Mutating a minibinder against an HTH merR-type domain-containing protein

The surface covered by the binder ran from a loop near the target's N-terminus across neighbouring helices, where leucine, isoleucine and phenylalanine side chains lay among glutamates and arginines. The target was an HTH merR-type domain-containing protein, and the binder was a helical minibinder of 79 residues. All structures and outcomes here came from computation, and none was measured experimentally.

Target sequence, possibly one domain of the protein: MSRPSSHPDRPTLIPGPLAAQEAGVAPATIRKWVQLGRLRPAGRAGRAQLFRLEDVFAAERAARGAHRGPRRADG

Starting binder, the first running best: SIEEQVRFAASLPDEEFDGYARALKGYVERLKRELREEPLSGEERREVRRAANRNGEHYRRVQKIERRRERRRARRAAQ

Backbone model:
């Protein structure tokens, strides 16, 4: 089993319009999440804010209440 | 569009692409887990199912790129 010599630990940063498409929400929703502190920008490309893809997915889950904890997985 | 999202992913260096693919896979797996395990209303279930289908298609296209990159790396290692 070979070890990779370059590691994929760099965060993937995406602009807001793509973030909205990945999460299935309107672009205004991305801006709302930022205002509410639910999503924090992780970088910039020129004037555009960039986001970690993992953070975008986490914000989507929290907004839907989907991350309420496993309620029926063991019951 | 999925085409724009895939084009963006294809432009990434290997280390960023691998992170992208991993995050997308995890999200698709979470959506499928929600469909199995969460007490969703009918409307909520339809919405999560649509998201799982769309992101699943997106991930399958990203996987094609992942396999291409793996083949290229294997070819270089054989030289």

Variant 1. Y20R replaced a tyrosine in binder helix 2 that lay against target T12 and L53 and hydrogen-bonded to E22. With Y20R, the binder was predicted to bind far less tightly. It could not be placed reliably on the target, perhaps because a flexible, charged arginine was a poor substitute for the ring.

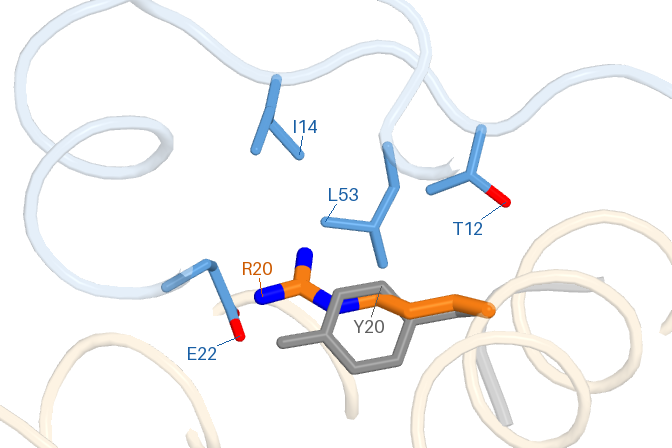
Y20R overlaid on the earlier pose, with the old side chain gray, the new one orange, and target T12, I14, E22 and L53 blue. These views use one predicted model apiece and draw its polar contacts as dashes; the text counts only contacts that most of the models share.

Variant 2. E16I changed a helix 2 glutamate that touched target R10 and hydrogen-bonded through its backbone to T12. Predicted binding after E16I was much weaker, with no dependable model of the complex. This design may have relied on a negative charge near R10.

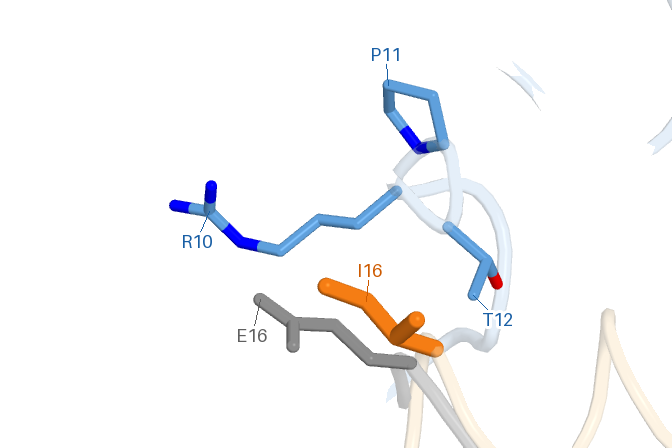
E16I overlaid on the earlier pose, beside target R10, P11 and T12.

Variant 3. Y20F removed the hydroxyl of the tyrosine bonded to target E22, while R54M changed a helix 3 residue that grazed target Q21, A23 and G24. Carrying both, the binder was expected to bind far less readily, and its position was uncertain. Loss of the E22 bond was a plausible cause, but neither mutation was tested alone.

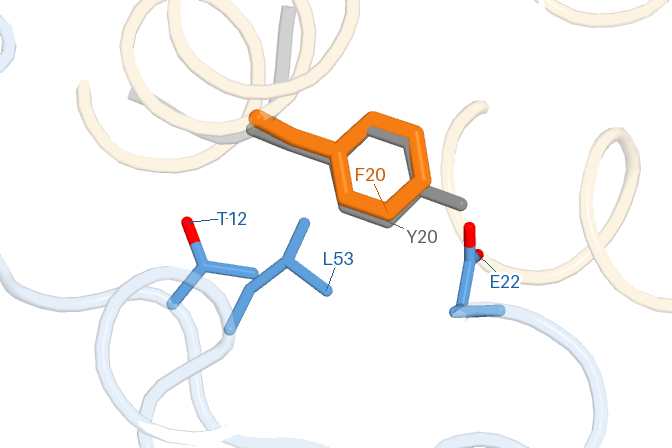
Y20F overlaid on the earlier pose, beside target T12, E22 and L53.

Variant 4. Y27F and E34I both altered helix 2. Y27 had rested on target F57 and E60, hydrogen-bonding to the latter, and E34 had only brushed R61. With the pair, the binder appeared in the model to bind far less tightly, and no trustworthy contacts emerged. The missing hydroxyl, the lost acid or both could have been responsible.

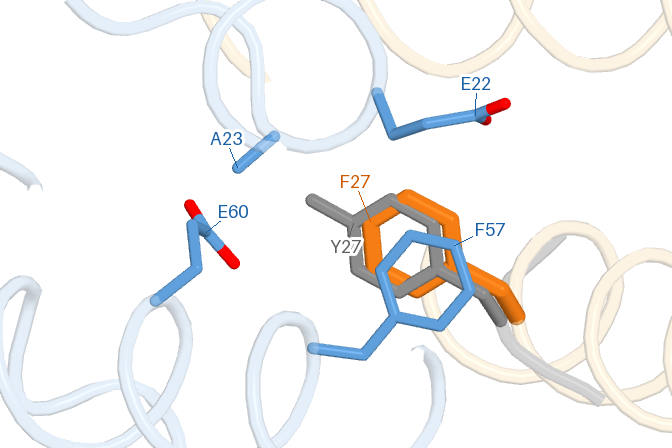
Y27F overlaid on the earlier pose, near target F57 and E60.

Variant 5. F8R replaced the helix 1 phenylalanine that sat against target I14 and L18. Computed binding after F8R was far weaker, and the binder's placement was unreliable. A charged group probably suited this nonpolar patch poorly.

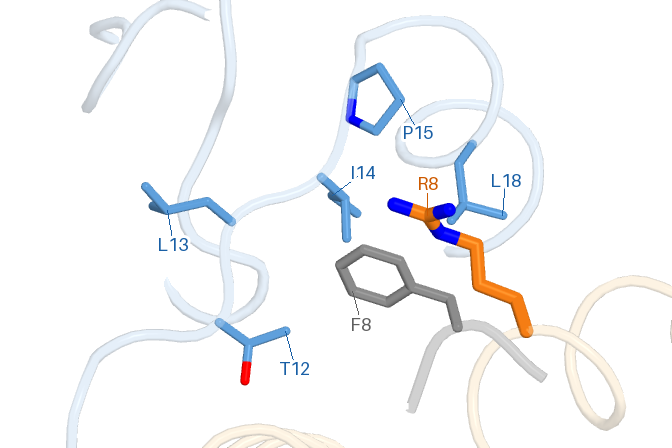
F8R near target I14, P15 and L18.

Variant 6. A23M enlarged a helix 2 alanine nestled among target L53, E54 and F57. The binder was now predicted to bind much less readily, without a convincing bound arrangement. Methionine was probably too large for a spot where the helices approached so closely.

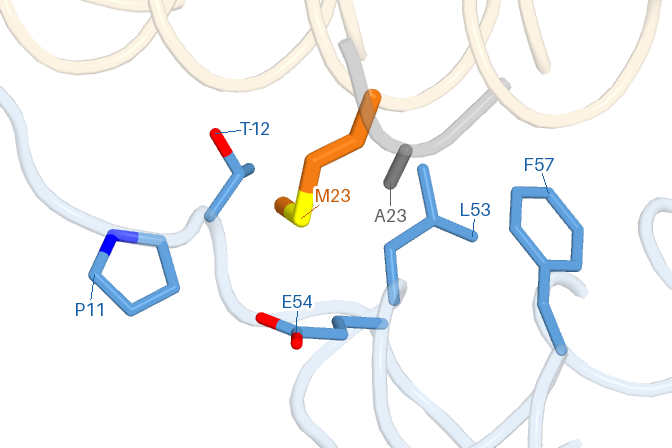
A23M near target L53, E54 and F57.

Variant 7. R30Q neutralized a helix 2 arginine lying against the similarly charged target R61, and R54T shortened the helix 3 arginine that skimmed target Q21, A23 and G24. With both, the binder was expected to bind far less tightly. The complex was too uncertain to read, and the old contacts did not explain the loss or single out either mutation.

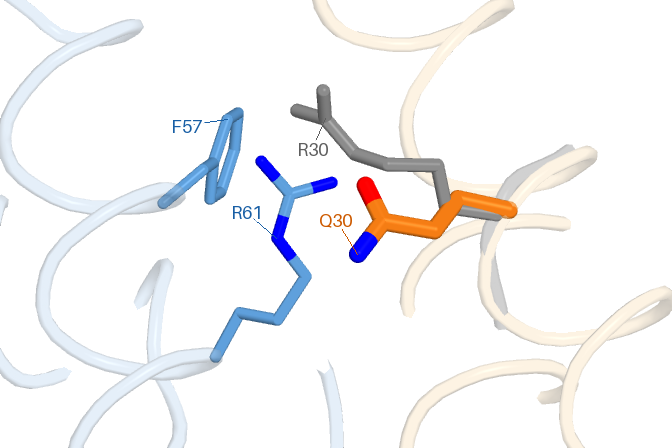
R30Q overlaid on the earlier pose, beside target F57 and R61.

Variant 8. L24A trimmed a helix 2 leucine in marginal contact with target E22 and F57. Modelled binding after L24A was much weaker, and the binder found no reliable position. The leucine may have supported the binder's own fold or the nearby tyrosines.

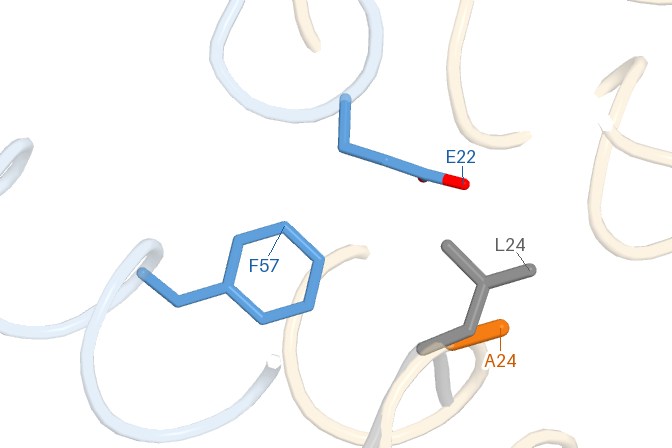
L24A overlaid on the earlier pose, beside target E22 and F57.

Variant 9. Y27L removed both the ring and the hydroxyl that met target F57 and E60. The binder was now computed to bind far less readily, and its contacts could not be assigned. Like phenylalanine, leucine could not hydrogen-bond to E60 through its side chain, suggesting that nonpolar bulk alone was insufficient here.

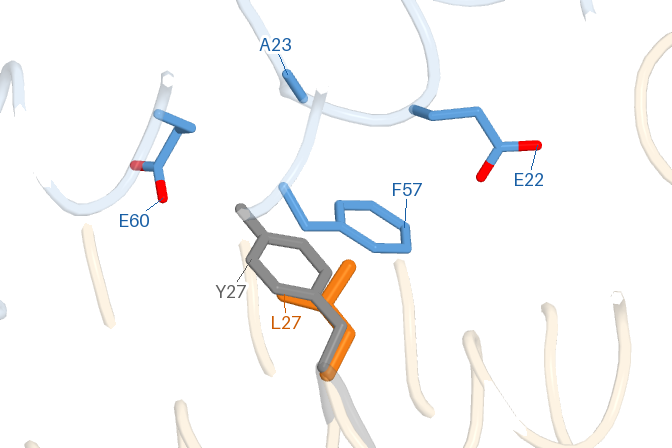
Y27L overlaid on the earlier pose, near target F57 and E60.

Variant 10. E44V changed a helix 3 glutamate that had no consistent contact with the target. With E44V, the binder was predicted to bind much less tightly, and its placement became doubtful. Contacts offered no explanation, although valine's low helix propensity might have contributed.

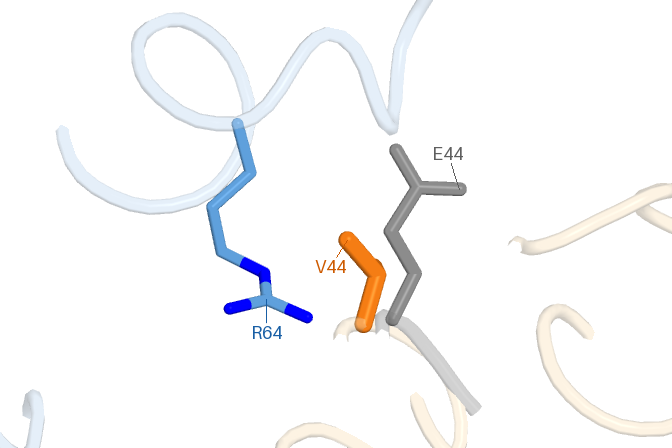
E44V overlaid on the earlier pose, with target R64.

Variant 11. E47D shortened another helix 3 glutamate lacking a regular partner on the target. Predicted binding after E47D was about the same. Aspartate also made no lasting contact and preserved the charge, which probably accounted for the result. The mutation was not kept.

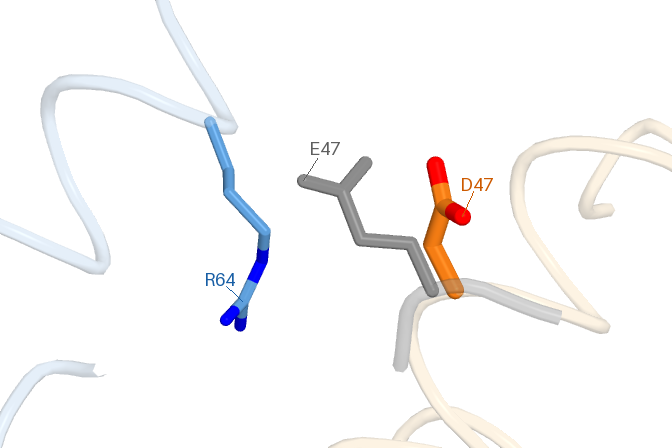
E47D with target R64.

Variant 12. D18L replaced a helix 2 aspartate that made no persistent target contact. The binder was expected to bind roughly as before. The leucine did not engage the target either, so it presumably added little, and the starting design remained the running best.

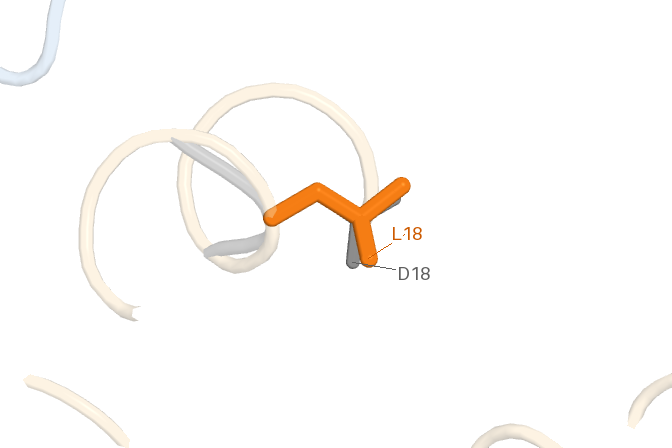
D18L, with the old binder overlaid on the new pose.

Variant 13. Q5S shortened a helix 1 glutamine that lay along target Q21 and E22 and hydrogen-bonded to E22. With Q5S, the binder appeared in the model to bind less tightly. Serine hydrogen-bonded to both residues but no longer packed against them. Elsewhere, target D9 gained a salt bridge with binder R22 and came close to the negative charge of binder D18. The lost packing may have outweighed the new bonds.

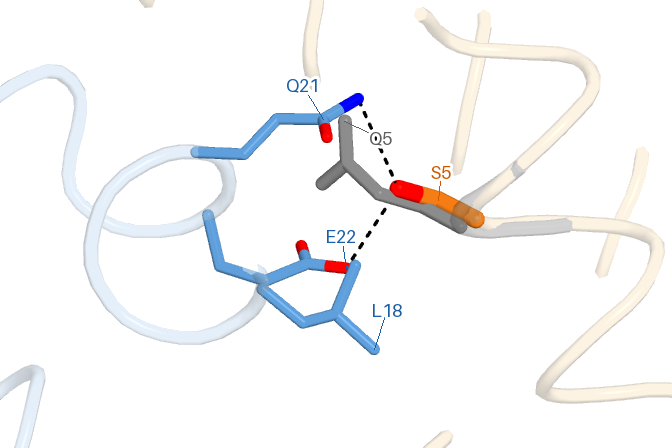
Q5S near target L18, Q21 and E22.

Variant 14. R30D reversed the charge of the helix 2 arginine that pressed against target R61. Predicted binding after R30D was stronger. Aspartate kept the contact and formed a salt bridge with R61, while binder E34 gained one with target R68. Turning repulsion into attraction was the likely benefit, and this variant became the running best.

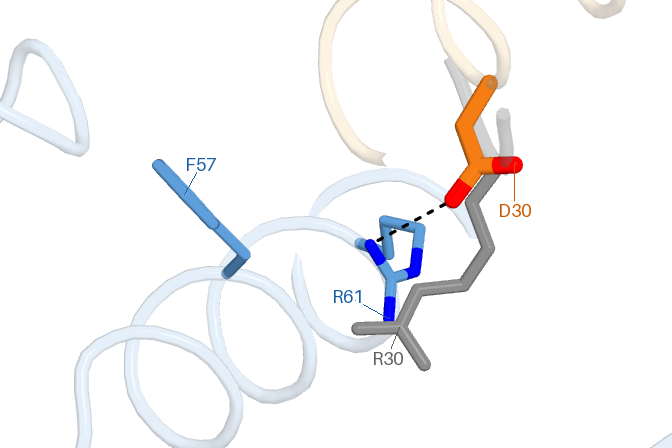
R30D near target F57 and R61.

Variant 15. G19S, added to the R30D design, gave a side chain to a helix 2 glycine that scarcely reached target T12. The binder was now expected to bind more readily. Serine hydrogen-bonded to the backbone of target R10 and rested against P11, probably securing the loop against the helix. G19S joined the running best.

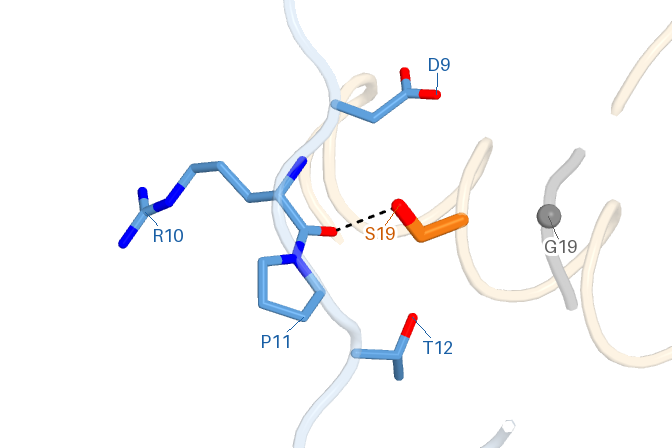
G19S beside target D9, R10, P11 and T12.

Variant 16. Q5L and E16I replaced the glutamine that met target Q21 and E22 and the glutamate that met R10 and T12. With both, the binder was predicted to bind about as tightly as the running best. L5 lost the hydrogen bond to E22 but extended its packing to target L18. I16 kept the backbone bond to T12, and both it and binder F8 now leaned on that threonine. Added nonpolar contact may have balanced the polar losses. The pair was not carried forward.

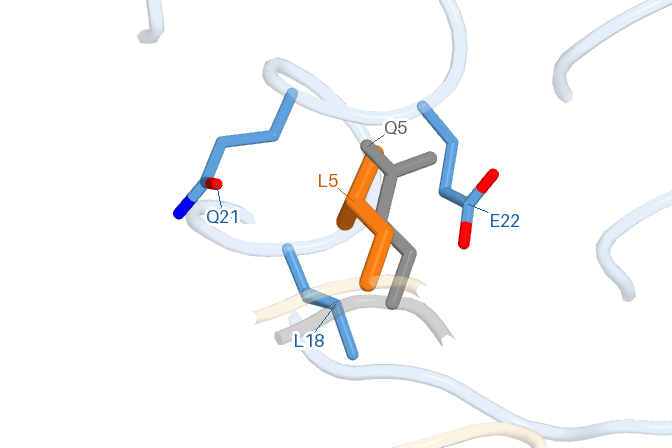
Q5L near target L18, Q21 and E22.

Variant 17. N55K changed a helix 3 asparagine at the fringe of target E22. Computed binding after N55K was weaker. Lysine lay against E22, formed a salt bridge with it and hydrogen-bonded to its backbone, but binder Q5 lost its own bond to E22. The lysine may have disturbed an already well-satisfied polar network, and it was not kept.

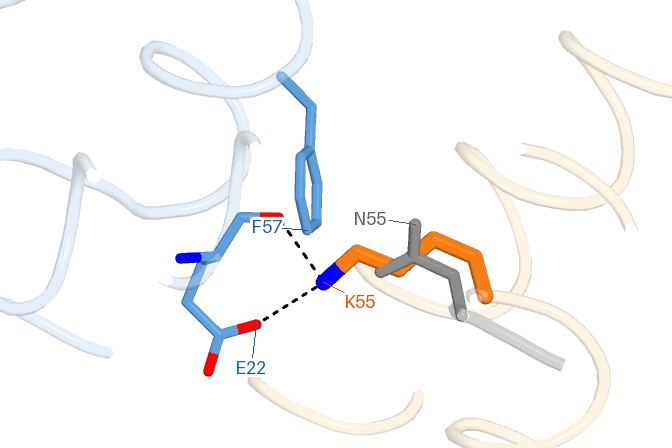
N55K near target E22 and F57.

Variant 18. E15D and E16I changed adjacent helix 2 glutamates. E15 had touched target H7 and R10, with a backbone-to-backbone bond to R10, and E16 had touched R10 and bonded through its backbone to T12. The binder was now predicted to bind more readily, and both mutations entered the running best. D15 lay against target D9 and R10, forming a salt bridge with R10 and a hydrogen bond to its backbone. I16 packed against R10 and T12 and retained its backbone bond. Aspartate may have supplied the charge pairing while isoleucine added packing, but their contributions were not separated.

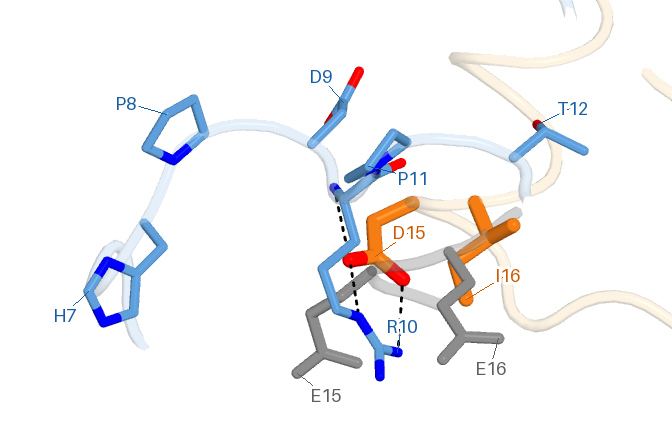
E15D and E16I beside target H7, D9, R10 and T12.

The best design overall carried E15D, E16I, G19S and R30D. It was predicted to bind far more strongly than the start, and its interface was modelled with confidence.

Final sequence: SIEEQVRFAASLPDDIFDSYARALKGYVEDLKRELREEPLSGEERREVRRAANRNGEHYRRVQKIERRRERRRARRAAQ

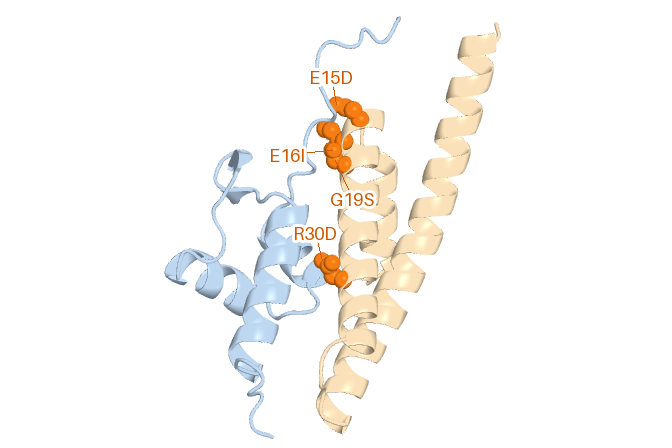
The final complex, with the target pale blue, the binder pale orange and the side chains that differ from the start as orange spheres.

The predictions favored a binder whose helix 2 carried most of the interface. At its centre they favored tyrosines at 20 and 27, offering rings to target L53 and F57 and hydrogen bonds to E22 and E60, with a small alanine at 23 and leucine retained at 24. On helix 1, F8 covered target I14 and L18, and position 5 seemed to need enough length to pack against Q21 and E22. Toward the edges, the predictions favored acids facing target arginines: D15 for R10, D30 for R61, and E34 for R64 and R68. A small hydrogen-bond donor at 19 suited the target's loop. Isoleucine at 16 depended on context, faring very poorly alone in the starting design yet fitting into the final one.

The predictions argued against arginine at binder positions 8 and 20, bulk at 23, a positive charge facing target R61, and a lysine at 55 crowding target E22, which binder Q5, Y20 and H58 already engaged. Mutations at positions without steady target contact brought no predicted gain, and valine at 44 was very costly.